Researcher: The target is a TlpA family protein disulfide reductase: MLHNLKARYWPFFAIAMLLALPAACNGETAQDFEVELFDGGRFSLSEQYTDNVVVVNFWYPSCPPCREEMPEFQRAWEELEEEPVRFLGLFVPRGFDTENTAREFVAELGLTFDFGTDHREAIATAYGIEFYPTTWFIDRGGKVAATFVSAMDAQRITEIVQGLQ

The starting nanobody, numbered sequentially along its chain, is: QLQLVESGGGLVQPGGSLRLSCEASGFTFGINVMGWYRQAPGKQRELVAFIFTDGLALYADSVKGRFTISRDNAKNTVYLQMNSLRPEDTAIYYCAALIWRGYRDEMYWGKGTPVTVSS

Here is the predicted structure of the unmutated complex.
Amino acid sequence: MLHNLKARYWPFFAIAMLLALPAACNGETAQDFEVELFDGGRFSLSEQYTDNVVVVNFWYPSCPPCREEMPEFQRAWEELEEEPVRFLGLFVPRGFDTENTAREFVAELGLTFDFGTDHREAIATAYGIEFYPTTWFIDRGGKVAATFVSAMDAQRITEIVQGLQ
Amino acid sequence: QLQLVESGGGLVQPGGSLRLSCEASGFTFGINVMGWYRQAPGKQRELVAFIFTDGLALYADSVKGRFTISRDNAKNTVYLQMNSLRPEDTAIYYCAALIWRGYRDEMYWGKGTPVTVSS
Repeated sequence: MLHNLKARYWPFFAIAMLLALPAACNGETAQDFEVELFDGGRFSLSEQYTDNVVVVNFWYPSCPPCREEMPEFQRAWEELEEEPVRFLGLFVPRGFDTENTAREFVAELGLTFDFGTDHREAIATAYGIEFYPTTWFIDRGGKVAATFVSAMDAQRITEIVQGLQ
Repeated sequence: QLQLVESGGGLVQPGGSLRLSCEASGFTFGINVMGWYRQAPGKQRELVAFIFTDGLALYADSVKGRFTISRDNAKNTVYLQMNSLRPEDTAIYYCAALIWRGYRDEMYWGKGTPVTVSS
């Protein structure tokens, strides 16, 4: 009854393992960092999560799925910007990109949340970022509530943030 | 194998113009981003410009307003129109292409075409 068909599909377990990634960053405090914002201010992660849910997005302009998700992040930001939440787009210098092209990209797409540069990929390295885009959701108190490796849409971003309020 | 072949470099006077071309061949995947880097003698290689398949183009500050990048997707060719050339634009210009394979980028380079801006 279970013998032949299950044996024939056994080689596909390696493929299925790529689909079974729970958001397993349960209760760990996010490693702190500071960055200079594109608009000249400073962003300290530990100062911000004291009062806010913090959404950190690791990206670069020449990353196609990063580019495709940015309008979705902007839509979510416009919906959430009056709530105790901070969005930070952390530009990681990769591909073709420099901070200058990242600033131009942000301006060209009309993105209005906070952006800064992850100089020398130091923060991405400390966070173990292997794929782009990657988004971290950090609750008040600094615990990592969720991580996503792939492009996200506005509804999903909004639902996660509101579930952490 | 992906091959990138540049052409159009040469010697030009200050204030002059050149048009570089780069044709990609030998690929089995779409090329997500194409662009240009340059390297002057004794300096690090630097970005000049790049362009997405839909025509969005981004430029280094040093060339903005003087250089225009464009692409012909049917020919898998990227162009760099260089106007108002200055001696500091003297460099070897390298075509580059980025192929996205779902979760990793792969960058490919041409052999370069020299540009000299000199009176």

Modeller: Every structure and outcome here is a prediction, with no measured affinity behind it.

Researcher: Binder glycine 35, in CDR1, only grazes target Phe96. Is glycine 35 to glutamate good or bad for binding?

Modeller: Very bad, by prediction. No reliable binding pose emerges, perhaps because a charged side chain fits poorly beside that aromatic ring.

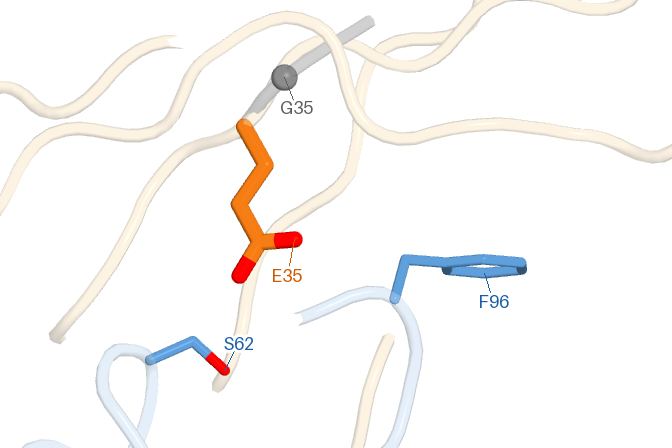
Glycine 35 to glutamate near target Ser62 and Phe96, with the old residue gray, the new orange and the target's blue. Throughout, dashed lines are the polar contacts of just the one model drawn; the discussion ignores those that don't recur across predictions.

Researcher: In CDR2, Phe52 rests against target Ser62 and Arg67. Does phenylalanine 52 to isoleucine strengthen the binder's hold?

Modeller: No, predicted binding gets far weaker. The complex becomes uncertain; a branched side chain may be unable to replace the flat ring.

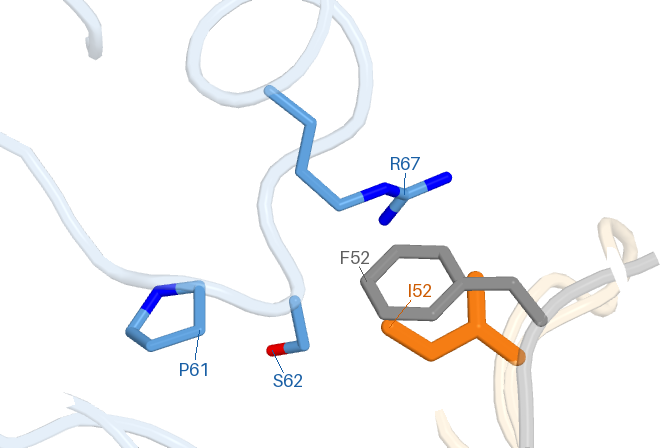
Phenylalanine 52 to isoleucine, with target Pro61, Ser62 and Arg67.

Researcher: I only have budget for variants that improve binding. Does alanine 96 to leucine qualify? This CDR3 alanine touches the target's Phe96.

Modeller: It doesn't; modelled binding drops sharply. There is no trustworthy pose to inspect, but leucine probably needs more room than is available.

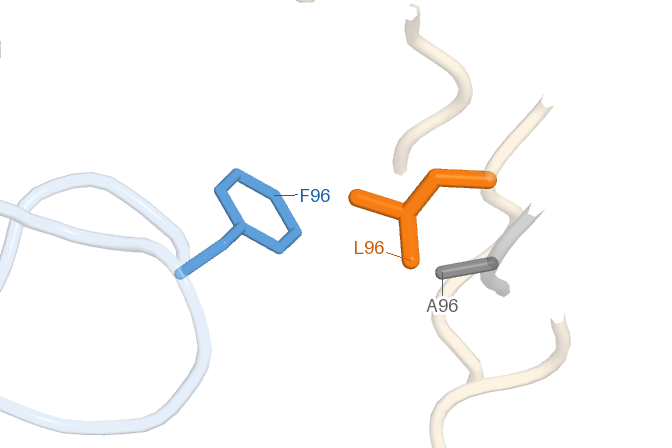
Alanine 96 to leucine beside target Phe96.

Researcher: At that same contact, describe the change in predicted affinity from alanine 96 to isoleucine.

Modeller: Predicted affinity falls steeply, again without a dependable pose. Both replacements are hydrophobic, which suggests size is the problem. The starting design remains the baseline.

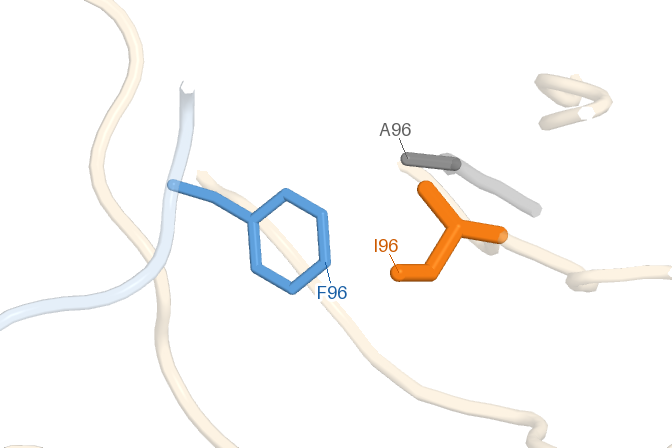
Alanine 96 to isoleucine beside target Phe96.

Researcher: Asp105 in CDR3 hydrogen-bonds to target Tyr60 and forms a salt bridge with Arg94. Good or bad: aspartate 105 to glutamate?

Modeller: Good, with a large predicted gain, and this becomes the baseline. Glu105 keeps both interactions and adds contact with target Gly95, while binder Phe52 picks up target Pro61. The extra methylene may let the carboxylate reach its partners more comfortably.

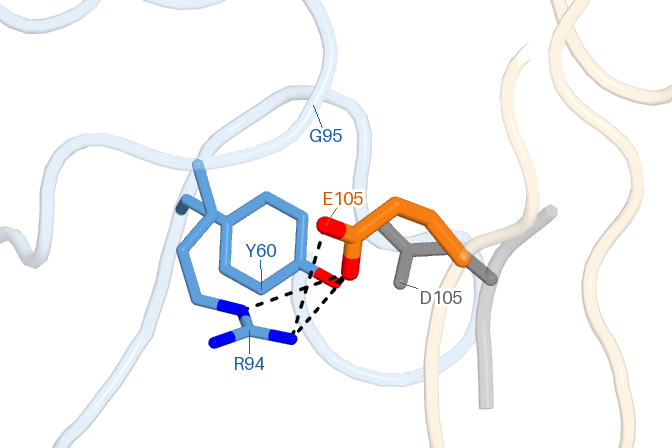
Aspartate 105 to glutamate, with target Tyr60, Arg94 and Gly95.

Researcher: Asn32 in CDR1 lies against target Pro64. Does asparagine 32 to tryptophan strengthen binding?

Modeller: No, computed binding gets weaker. Tryptophan still meets Pro64 but finds no new partner, so the contacts alone don't explain the loss.

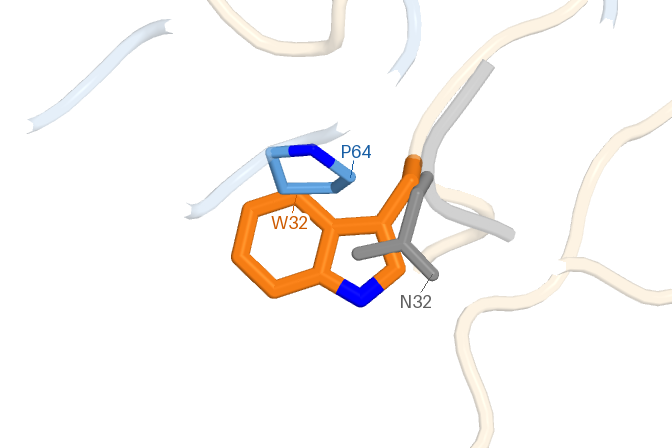
Asparagine 32 to tryptophan beside target Pro64.

Researcher: Leu98 in CDR3 also contacts target Phe96. Does leucine 98 to tyrosine earn a place in my budget?

Modeller: It doesn't; predicted binding goes far down. The binder can no longer be placed with confidence. A larger ring with a polar tip may disrupt the close hydrophobic fit around Phe96.

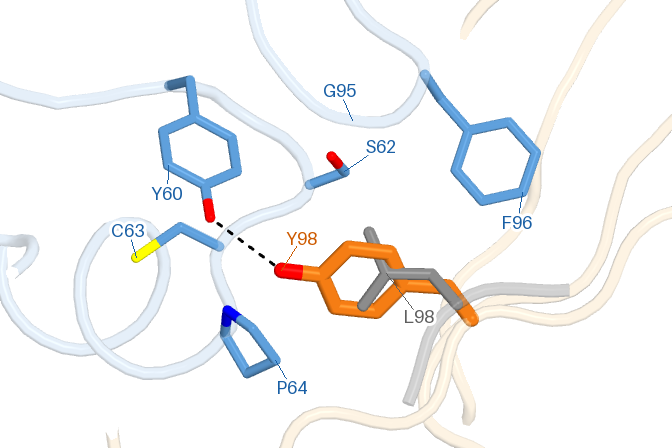
Leucine 98 to tyrosine, with target Tyr60, Ser62, Cys63, Pro64, Gly95 and Phe96.

Researcher: Back at the glycine that skims target Phe96, how does affinity change with glycine 35 to tyrosine?

Modeller: Predicted affinity falls a long way, and the pose is unresolved. Since charged and aromatic replacements both fare badly, this spot probably has little space for a side chain.

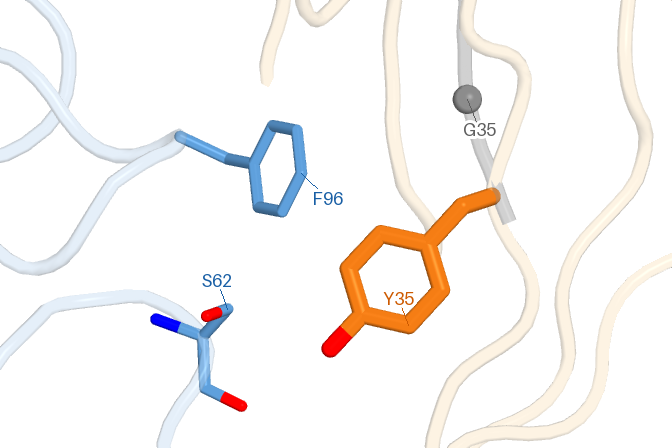
Glycine 35 to tyrosine near target Ser62 and Phe96.

Researcher: Tyr103 in CDR3 leans on target Phe131, and its backbone hydrogen-bonds to that of target Tyr132. Is tyrosine 103 to phenylalanine good or bad?

Modeller: Bad for predicted binding. The ring still meets Phe131, but the backbone bond disappears. Removing the hydroxyl cannot break that bond directly, so the loop may shift.

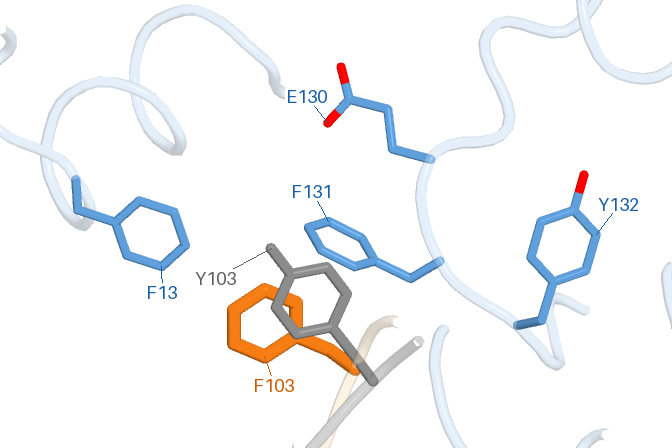
Tyrosine 103 to phenylalanine, with target Phe13, Glu130, Phe131 and Tyr132.

Researcher: Met107 in CDR3 sits against target Gly95 and Phe96. Does methionine 107 to phenylalanine tighten the hold?

Modeller: No, binding is expected to weaken. Phenylalanine touches the same residues; flexible methionine may simply follow this target loop better than a rigid ring does.

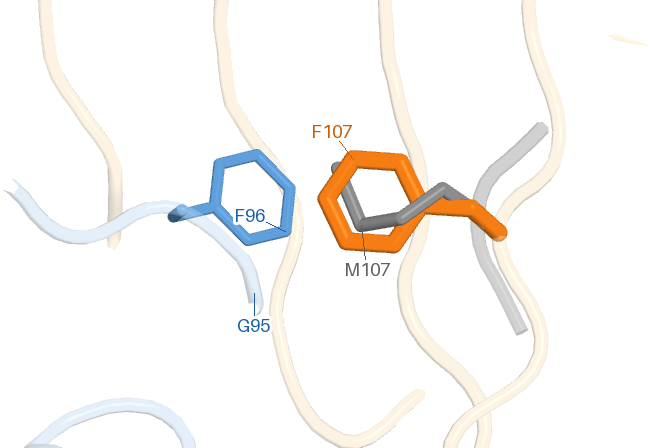
Methionine 107 to phenylalanine, with target Gly95 and Phe96.

Researcher: In the baseline, CDR2's Leu56 contacts target Arg67 and Phe105. Does leucine 56 to phenylalanine qualify for the budget?

Modeller: It qualifies; predicted binding goes up, and Phe56 joins Glu105 in the baseline. The ring keeps those contacts and reaches target Glu108 and Leu109, while binder Phe52 trades target Pro61 for Pro64. Fuller coverage of this helical surface is the likely benefit.

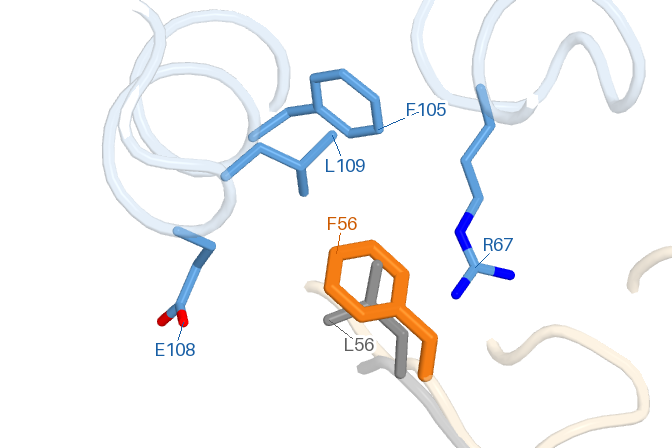
Leucine 56 to phenylalanine, with target Arg67, Phe105, Glu108 and Leu109.

Researcher: Arg104 in CDR3 sits near another positive charge, target Arg94. What does arginine 104 to serine do to affinity?

Modeller: Predicted affinity holds about steady, so the baseline keeps arginine. Serine only brushes target Arg94 and Glu130. The apparent repulsion may cost little, perhaps because water screens the charges.

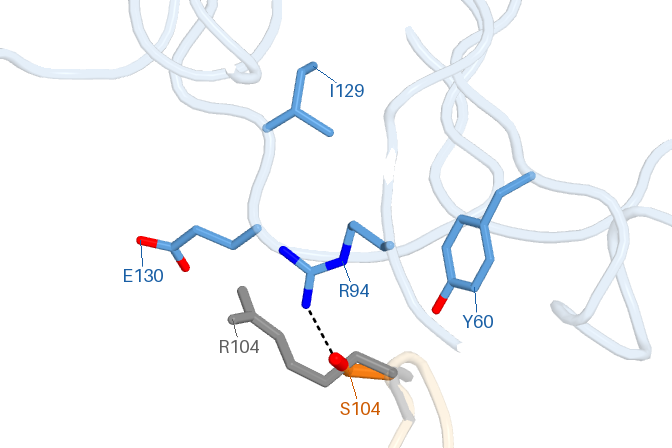
Arginine 104 to serine, with target Tyr60, Arg94, Ile129 and Glu130.

Researcher: Binder Phe56 now spans target Arg67, Phe105, Glu108 and Leu109. Good or bad: phenylalanine 56 to arginine?

Modeller: Bad, with a large predicted loss and no convincing pose. Arginine could in principle pair with Glu108, but it would put charge beside Arg67 and a hydrophobic patch, which probably outweighs that.

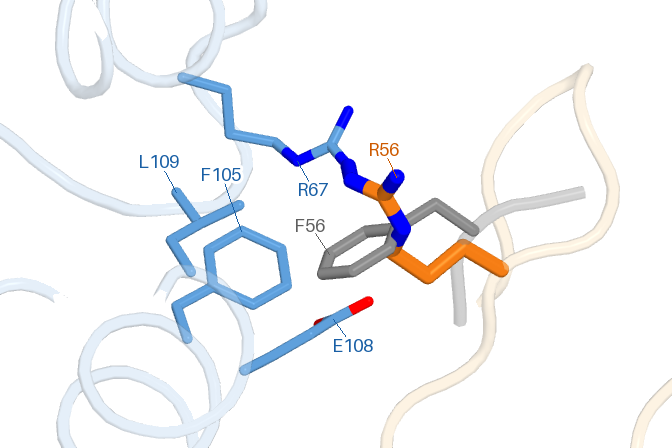
Phenylalanine 56 to arginine, with target Arg67, Phe105, Glu108 and Leu109.

Researcher: Phe50 in CDR2 nestles among target Ser62, Phe96, Asp97 and Thr101. Does phenylalanine 50 to lysine strengthen binding?

Modeller: No, modelled binding gets much weaker, leaving the arrangement in doubt. Losing the ring and burying a charge likely cost more than pairing with Asp97 could repay.

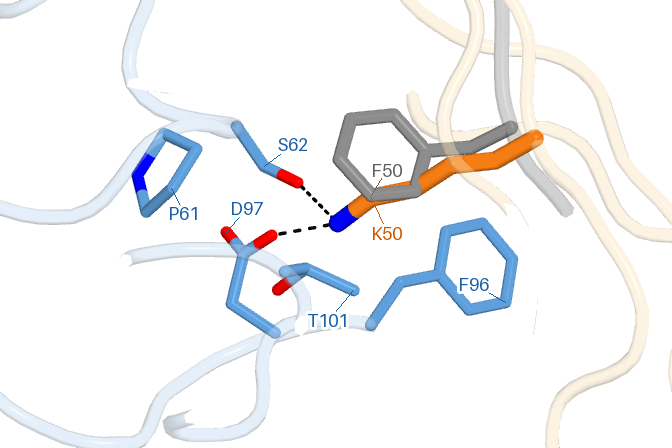
Phenylalanine 50 to lysine, with target Pro61, Ser62, Phe96, Asp97 and Thr101.

Researcher: Binder Tyr103 still has its contact with target Phe131 and its backbone bond to Tyr132. Is tyrosine 103 to glycine worth my budget?

Modeller: It is; predicted binding goes up, and Gly103 enters the baseline. The Phe131 contact goes but the backbone bond stays, the reverse of the phenylalanine variant. That suggests the bond matters more than the ring, and glycine's flexibility may let it form with less strain.

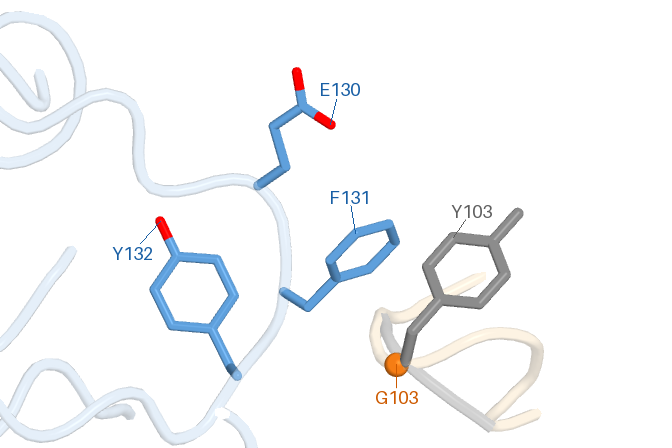
Tyrosine 103 to glycine, with target Glu130, Phe131 and Tyr132.

Researcher: On this baseline, describe the effect of phenylalanine 56 to leucine, replacing the ring that covers target Arg67, Phe105, Glu108 and Leu109.

Modeller: Predicted affinity falls, so Phe56 stays. Leucine keeps Arg67 and Phe105 but loses Glu108 and Leu109, and binder Phe52 loses target Pro64. This supports the idea that the ring's reach is what helps.

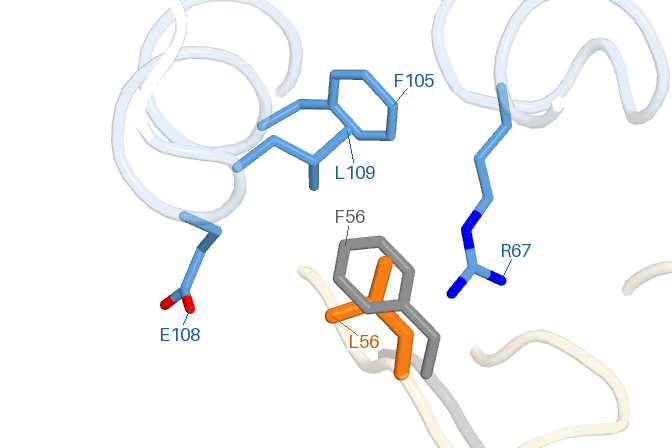
Phenylalanine 56 to leucine, with target Arg67, Phe105, Glu108 and Leu109.

Researcher: Which design comes out best overall?

Modeller: The one combining aspartate 105 to glutamate, leucine 56 to phenylalanine and tyrosine 103 to glycine. It has a confidently modelled interface and is predicted to bind far better than the start: QLQLVESGGGLVQPGGSLRLSCEASGFTFGINVMGWYRQAPGKQRELVAFIFTDGFALYADSVKGRFTISRDNAKNTVYLQMNSLRPEDTAIYYCAALIWRGGREEMYWGKGTPVTVSS

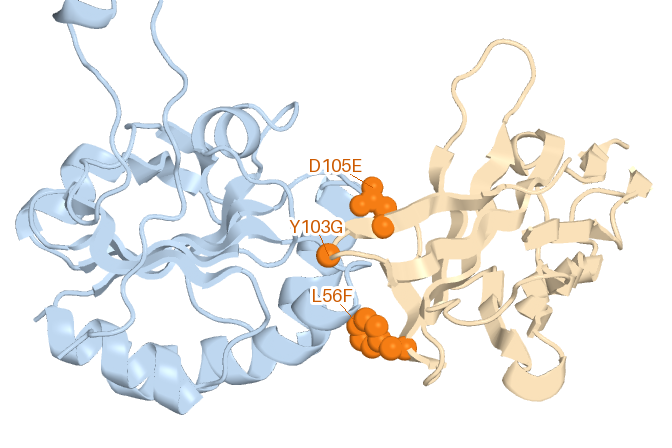
The whole final complex, with the target pale blue, the binder pale orange and side chains that differ from the start as orange spheres.

Researcher: What does this target want from a binder?

Modeller: The predictions favor a snug hydrophobic pocket around target Phe96, formed by binder Val33, Tyr37, Leu47, Phe50, Ala96, Leu98 and Met107, with positions 35 and 96 kept small. They favor aromatic rings at binder positions 52 and 56 beside target Arg67, the latter reaching along the helix from Phe105 to Leu109.

In CDR3, they prefer glutamate at 105 to engage target Tyr60 and Arg94, and glycine at 103 with its backbone bond to target Tyr132 intact. Binder Trp100 covers target Cys63 through Pro65, and binder Asp54 and Lys64 form salt bridges with target Arg67 and Glu104 respectively, though no variant tests these.

They argue against extra bulk around target Phe96, positive charges in place of the binder's rings at 50 and 56, and larger side chains that gain no new partner, as at binder positions 32 and 107.